Biochemist: The target is the probable cyclase otaY from Aspergillus niger: MDLKSRAETFLTTIVNRRETASIEHYLHPDAQFKHNDLPSMSTAELLAFWPQVLDESPDFRVQILATIAEGLRVWVYSRVEGRLGKGVMDDVHMLEFDGNGLLIRSRGIQREVVEEMEK

The starting binder is a nanobody: QVQLVETGGGLVQPGGSLRLSCTASGFTDSDSYEHWVRQAPGKGLEWLSGILEAENFPFYADSVKGRFTISRDNAKNTLYLQMNSLQPDDTAVYFCAKRVFVSDDYYEEYWGQGTQVTVSS

The two are predicted to dock like this:
């Protein structure tokens, strides 16, 4: 199983394609999801959370920049924009899969892209 | 000593409304995640709604979306669940719960005693 492609597809399917009905198939029922300083969410909470985030942010998009994997763990570095009330963000999703390819743990950190010299 | 206390349950006719309250005490100041769960007779726990306190972002299970509204009064340290259009299958014990970080990988979860909601058919 190619977990790099699976992780990238999971993220782009939710955000870019807005196919939130399919995310249940990626998730272990006992999974835990922790992002930034937000409390951990269960699978049921995540399934309710993402559709409402996307409804509030019609321009929310993710661009995959780099992906690395080791065993059942995949780290996805991406650029995120269009979130309501947020600037452009750099994001790292640290995903852990079970042996059947279901996401069992996800942690994420985001940092707003501050004004930088491009020169 | 931390404590969550639910009030506002009772007997209501189908189509009626109730507002549940959950008052928290003894917790340290920090961002938290608060949510409502119910247990119908002979059934397991069903998650209903949560609110991300720092974001003021409520979200709902499909079974209650549009009928139930979660909200918080930070000054009173009280979580609310407004329940409208109640049906007999909403009969359950309703619990509030509060999730507090222990570490990035783990949290402690605190529960109230529960309050009974009965919708007579």
């Amino acid at each position: 199983m190619d977990l790099k492609s699976r992780a990238e597809t999971f993220l782009t399917t939710i955000v870019n394609r807005r196919e939130t009905a399919s995310i249940e198939h990626y998730l272990h029922p006992d999974a835990q999801f922790k992002h930034n300083d937000l409390p951990s969410m269960s699978t049921a909470e995540l399934l309710a959370f993402w559709p409402q985030v996307l409804d509030e942010s019609p321009d929310f998009r993710v661009q995959i920049l780099a992906t690395i994997a080791e065993g059942l763990r995949v780290w996805v570095y991406s650029r995120v924009e269009g979130r309501l009330g947020k600037g452009v963000m750099d994001d790292v999703h640290m995903l852990e899969f079970d042996g059947n390819g279901l996401l069992i743990r996800s942690r994420g950190i985001q940092r707003e892209v501050v004004e930088e010299m491009e020169k | 000593q931390v404590q969550l206390v639910e009030t506002g349950g009772g007997l209501v006719q189908p189509g009626g409304s109730l507002r549940l309250s959950c008052t928290a005490s003894g917790f340290t100041d920090s961002d938290s995640y608060e949510h409502w769960v119910r247990q119908a007779p002979g059934k397991g726990l069903e998650w209903l709604s949560g609110i991300l306190e720092a974001e003021n972002f409520p979200f709902y299970a499909d079974s209650v979306k549009g009928r139930f509204t979660i909200s918080r009064d930070n000054a009173k340290n009280t979580l609310y669940l407004q329940m409208n259009s109640l049906q007999p299958d909403d009969t359950a014990v309703y619990f509030c719960a509060k999730r507090v970080f222990v570490s990035d990988d783990y949290y402690e979860e605190y529960w109230g005693q529960g309050t009974q909601v009965t919708v007579s058919s």

Where do they meet?

Structural biologist: Every structure and binding effect here is computed rather than measured. With each chain numbered sequentially, the site covers the target's loop from N36 to M41, helical residues including E45, A48 and F49, and strand residues K34 and R107. The binder's CDR2 lays L52, F57 and F59 around target F49, while its Y33, W47 and R99 make polar contacts with target E45. CDR3 reaches the loop and strands.

Biochemist: Is binding worse or better with the binder substitutions L52W+R99N+F101E+D105Y?

Structural biologist: Far worse, by prediction, so the start remains the working design. The original residues cover the target loop and form salt bridges to its E45, R105 and R107. The candidate cannot be placed reliably, and no single substitution can be blamed.

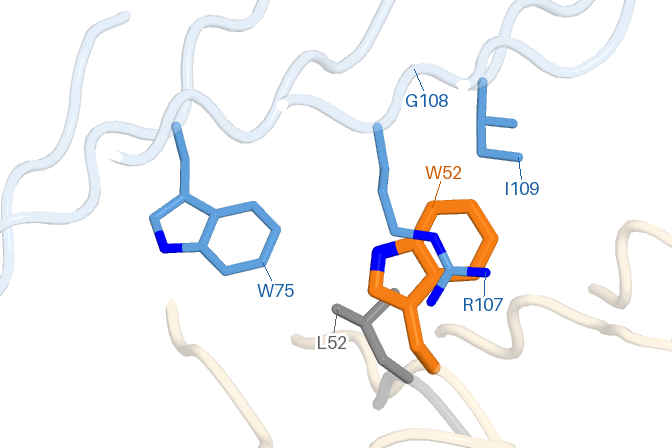
L52W near target W75 and R107, with the old binder overlaid on the new pose (old side chain gray, new orange, target blue). Dashes in these pictures mark polar contacts in a single prediction; only those that persist from model to model count as bonds in the text.

Biochemist: What is the net effect of Y107D?

Structural biologist: A large predicted gain, and this becomes the working design. In CDR3, tyrosine simply rests against target S40. Aspartate hydrogen-bonds to that serine's side chain and backbone, touches P39 and forms a salt bridge with K34. A short acid seems well matched to these donors and the nearby positive charge.

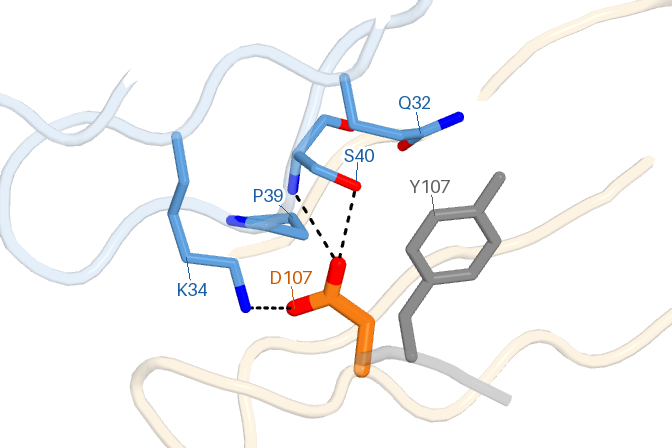
Y107D with target K34, P39 and S40.

Biochemist: What should D104W do to complex formation?

Structural biologist: It is predicted to leave it about unchanged, so D104 stays. This CDR3 position trades its salt bridge with target R107 for broader packing across M94, R105 and R107, keeping its backbone hydrogen bond to K34. Packing may compensate for the lost charge pair.

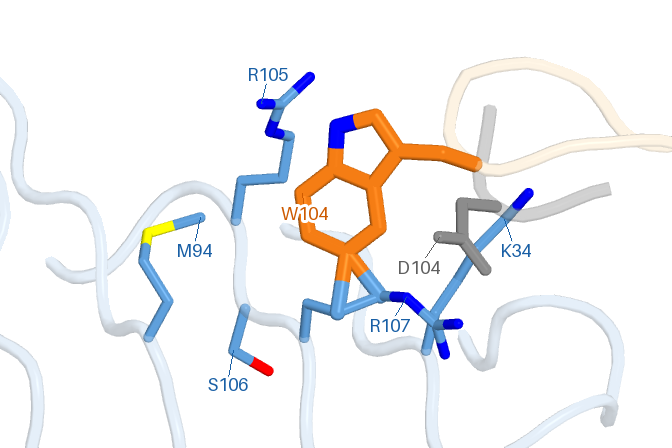
D104W with target K34, M94, R105 and R107.

Biochemist: Does H35N+L52M+F59W+D107S improve recognition?

Structural biologist: No, predicted recognition worsens sharply, and the candidate is dropped. It removes the charge facing target K34 and reshapes both residues lying against M41 and F49. Either could matter, but the new arrangement is too uncertain to interpret.

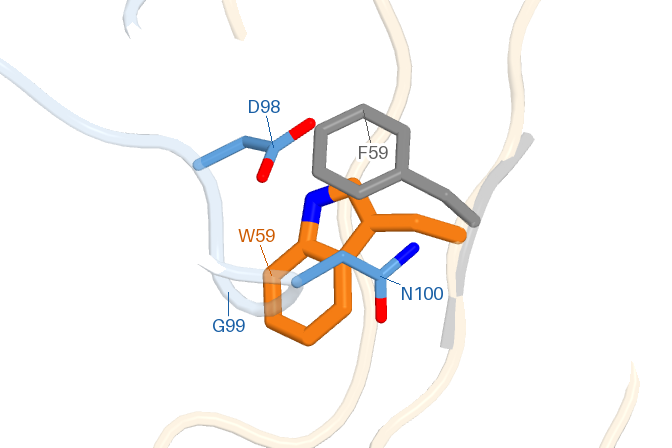
F59W near target D98, G99 and N100, with the old binder overlaid on the new pose.

Biochemist: If the working design acquires D31N+S32Y+L52I+F57I, which way does binding move?

Structural biologist: Upward, the prediction says, and all four carry forward. In CDR1, N31 now contacts target D37, plausibly because a like charge is gone, and Y32 grazes P39. In CDR2, I52 adds target L38, while I57 keeps F49 and Q52 but loses V53 and E56 in this model. The credit cannot be divided among them.

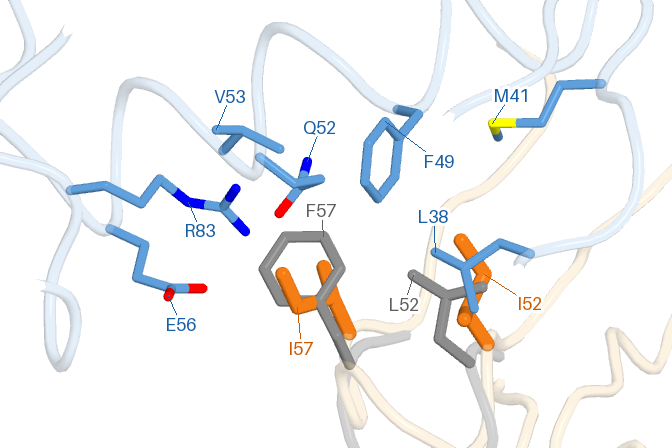
F57I and L52I with target L38, M41, F49 and Q52.

Biochemist: Which binds more strongly, Y33H or the working design?

Structural biologist: Neither; they are predicted to be equivalent, and Y33 stays. In CDR1, tyrosine hydrogen-bonds to target E45, whereas histidine bonds to the backbone of P39 and S40 and lies against P39 and M41. It looks like an even exchange.

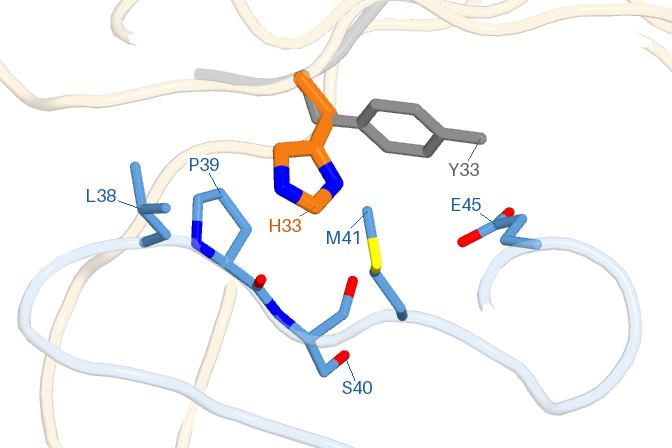
Y33H with target P39, S40, M41 and E45.

Biochemist: Is binding worse or better with P58A?

Structural biologist: Better, as modelled, and A58 joins the working design. Either residue at this CDR2 position only brushes target Q52, so direct contact does not explain it. Binder E55 gains contact with target L38; perhaps removing proline lets the loop settle differently.

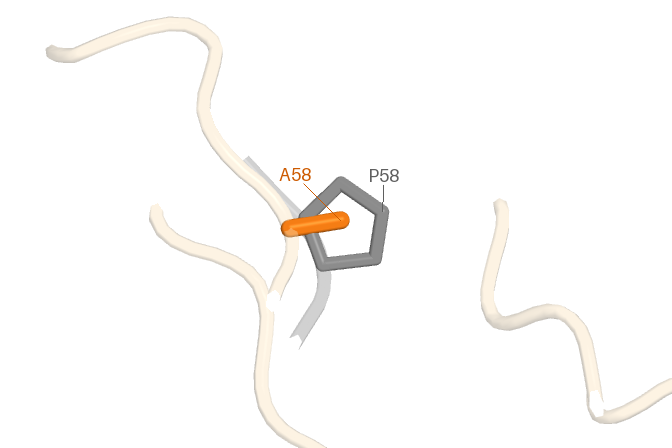
P58A, with no target residue close enough to draw.

Biochemist: And the net effect of A58N?

Structural biologist: None is predicted, so alanine remains. Asparagine also just skims target Q52, and its amide gains no steady partner.

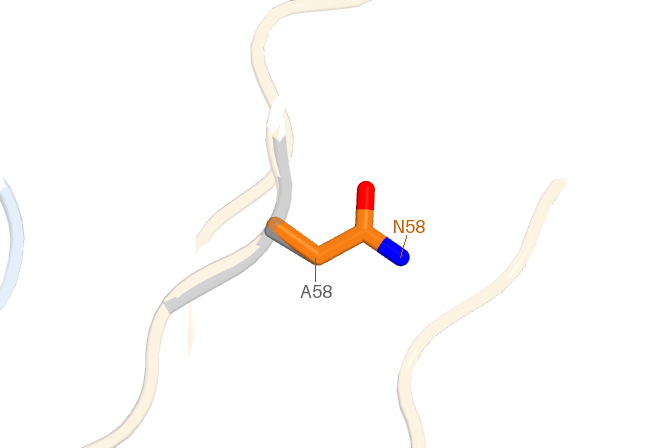
A58N, with no target residue near enough to show.

Biochemist: With A58 in place, how does Y33H affect complex formation?

Structural biologist: Again it is predicted to make little difference, and tyrosine is kept. Histidine gives up the hydrogen bond to target E45 and sits against L38, P39 and M41, while binder H35 picks up contact with E45. That hydrogen bond appears replaceable.

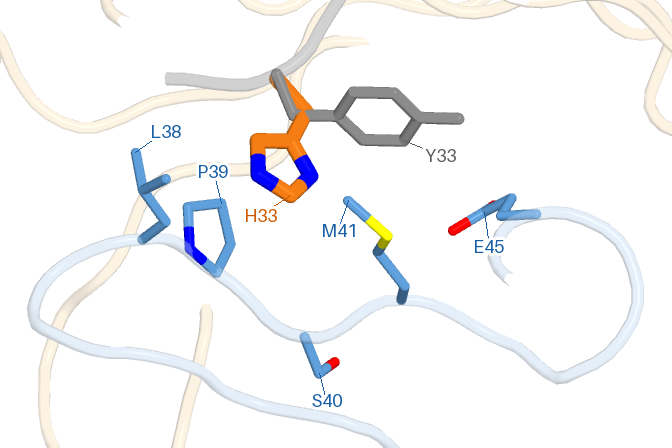
Y33H with target L38, P39, M41 and E45.

Biochemist: Does F59V improve recognition?

Structural biologist: No, computed recognition is far worse, so F59 stays. Its ring spans target M41, E45, A48 and F49, while valine reaches only A48 and F49. Elsewhere in CDR2, E55 loses its salt bridge to target K86. Being hydrophobic seems insufficient here without the ring's reach.

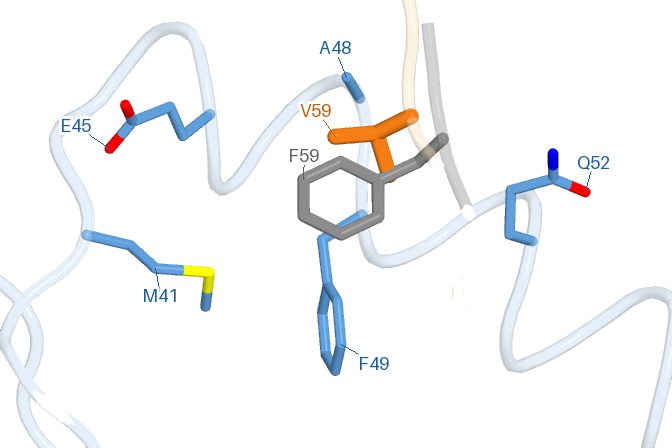
F59V with target M41, E45, A48 and F49.

Biochemist: Which way would binding move with F101A?

Structural biologist: Probably nowhere; the prediction is flat, and F101 is retained. This CDR3 ring covers target K34, D37, L38 and P39, whereas alanine touches only P39. A new salt bridge from binder D105 to target R107 may compensate, or the ring may contribute less than its footprint suggests.

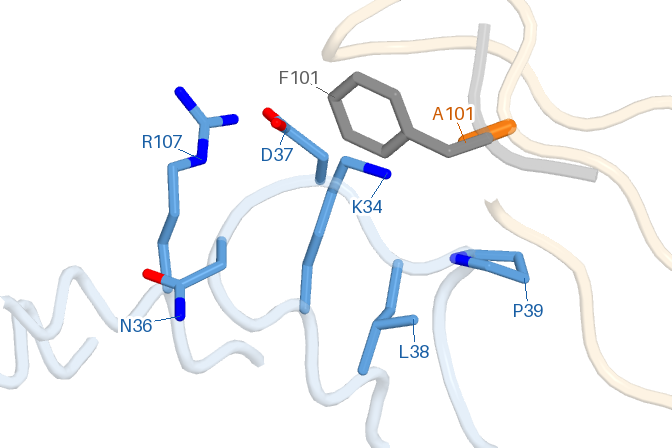
F101A with target K34, D37, L38 and P39.

Biochemist: How does E55L+F59V+F101Y+S103W rank against the working design?

Structural biologist: The working design is predicted to bind much more strongly, and stands. Binder L55 forfeits salt bridges to target R83 and K86, V59 covers less surface, and W103 loses a backbone hydrogen bond to target K34. Y101 keeps phenylalanine's contacts. F59V is very costly alone, so it could suffice to explain this.

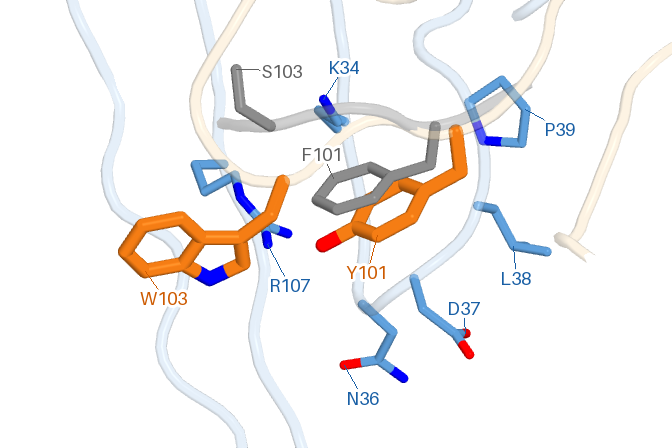
F101Y and S103W with target K34, D37, P39 and R107.

Biochemist: Is binding worse or better with Y33V+I52Y+F59Y+D107W?

Structural biologist: Far worse in the prediction, so none is adopted. Tryptophan removes the charge paired with target K34, and the tyrosines add bulk and hydroxyls at positions that face F49. Crowding is only a guess, since no dependable bound structure emerges.

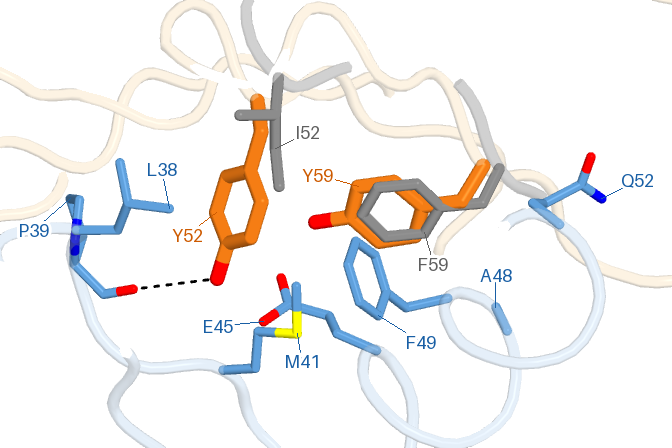
F59Y and I52Y with target L38, M41, E45 and F49.

Biochemist: What is the net effect of D104G?

Structural biologist: A predicted loss, so D104 stays. Glycine gives up both packing and the salt bridge with target R107, along with the backbone hydrogen bond to K34. Since tryptophan is tolerated, the position seems to need a side chain that reaches R107 or steadies CDR3, more than it needs a charge.

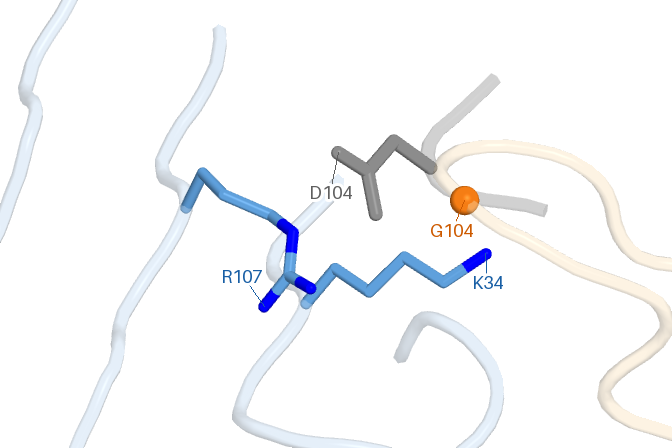
D104G with target K34 and R107.

Biochemist: What do you expect of complex formation with N31Y+Y32W+F59H+D107V?

Structural biologist: It is predicted to be strongly disfavored, and the working design holds. Histidine is smaller and more polar than the ring lying against target M41 and F49, and valine cannot reproduce aspartate's bonds to K34 and S40. These are suspects only, as the candidate's placement is unreliable.

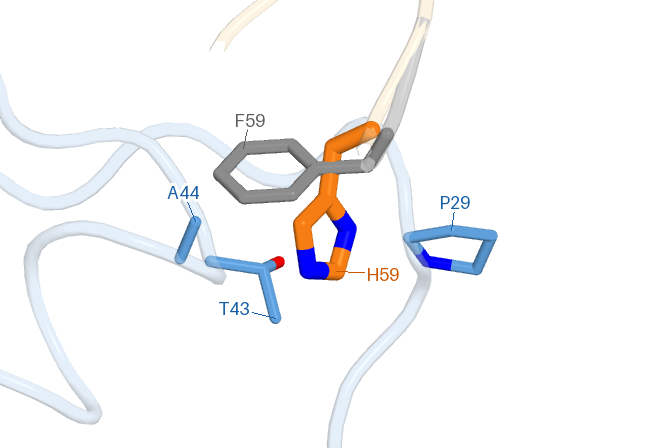
F59H near target P29, T43 and A44, with the old binder overlaid on the new pose.

Biochemist: Does F101D improve recognition?

Structural biologist: No, modelled recognition worsens, and F101 remains. Aspartate gains a salt bridge to target K34 but loses D37 and L38, and binder S103 and D104 lose their backbone bonds to K34. Alanine tolerates those same losses, which points to the acid itself, perhaps through repulsion from target D37 or the cost of shedding water.

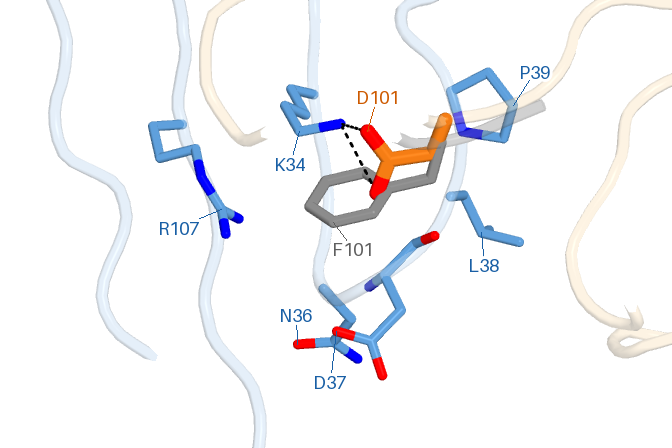
F101D with target K34, D37, L38 and P39.

Biochemist: Where would N31Y+F101P+Y106G+D107Y take binding?

Structural biologist: Steeply downward, by prediction, so it is set aside. Binder Y31 adds contact with target L38, but P101 and Y107 each retain only target P39. Aspartate's bonds to K34 and S40 disappear, and proline and glycine may also alter the shape of CDR3.

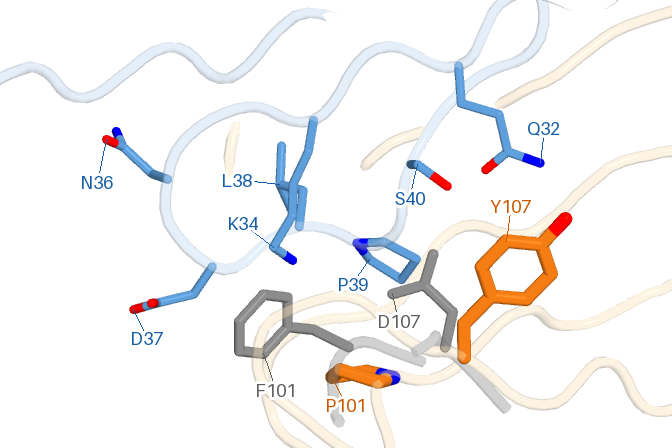
F101P and D107Y with target K34, L38, P39 and S40.

Biochemist: Which binds more strongly, Y32S+N56G+A58S+F101A or the working design?

Structural biologist: They look equivalent in the prediction, so nothing changes. Binder positions 32, 56 and 58 hardly meet the target before or after. Alanine at 101 again keeps only target P39, while binder D105 pairs with target R107. Together, these positions appear forgiving.

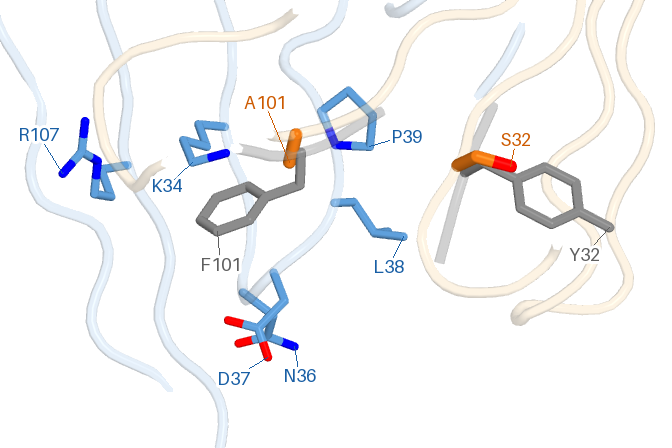
F101A and Y32S with target K34, D37, L38 and P39.

Biochemist: Is binding worse or better with Y32S+F101A+Y106G+D107Y?

Structural biologist: Worse, as computed, and it is not kept. Tyrosine at 107 touches target P39 but loses the bonds to K34 and S40. Y32S and F101A are tolerated in the previous candidate, so D107Y is the likeliest cause, though Y106G, which removes a glancing contact with K34, is untested alone.

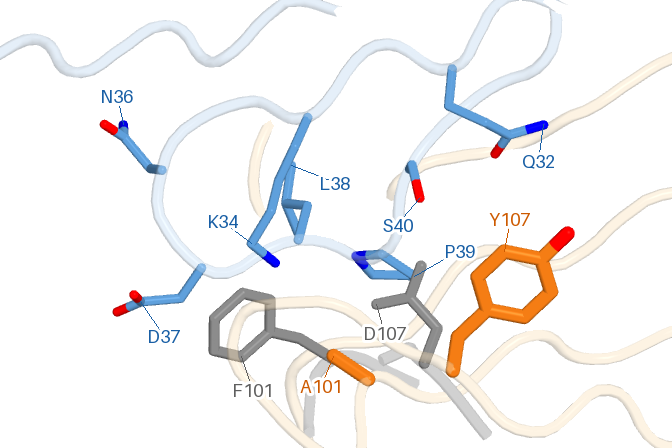
F101A and D107Y with target K34, P39 and S40.

Biochemist: Which design ranks best overall?

Structural biologist: The one carrying D31N+S32Y+L52I+F57I+P58A+Y107D, predicted to bind far better than the start through a confidently modelled interface: QVQLVETGGGLVQPGGSLRLSCTASGFTDSNYYEHWVRQAPGKGLEWLSGIIEAENIAFYADSVKGRFTISRDNAKNTLYLQMNSLQPDDTAVYFCAKRVFVSDDYDEEYWGQGTQVTVSS

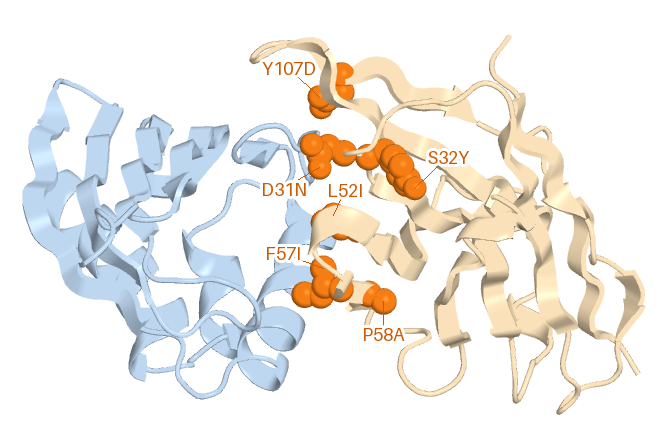
The final complex, with the target pale blue, the binder pale orange and side chains that differ from the start as orange spheres.

Biochemist: So what does this target want from a binder?

Structural biologist: Most clearly, the predictions favor aspartate at binder position 107, facing target K34 and S40, and phenylalanine at 59, spanning M41, E45, A48 and F49. At 104 they favor a side chain that reaches target R107, and at 58 alanine or asparagine over proline. N31, Y32, I52 and I57 are supported as a group. Binder R99 pairs with target E45, binder E55 pairs with target R83 and K86, and framework W47 lies against the helix, though none is tested alone.

Position 33 accepts tyrosine or histidine, and 101 phenylalanine or alanine. The predictions argue against shrinking 59 to valine, putting glycine at 104 or giving up aspartate at 107. They also disfavor aspartate at 101, even though it makes a salt bridge.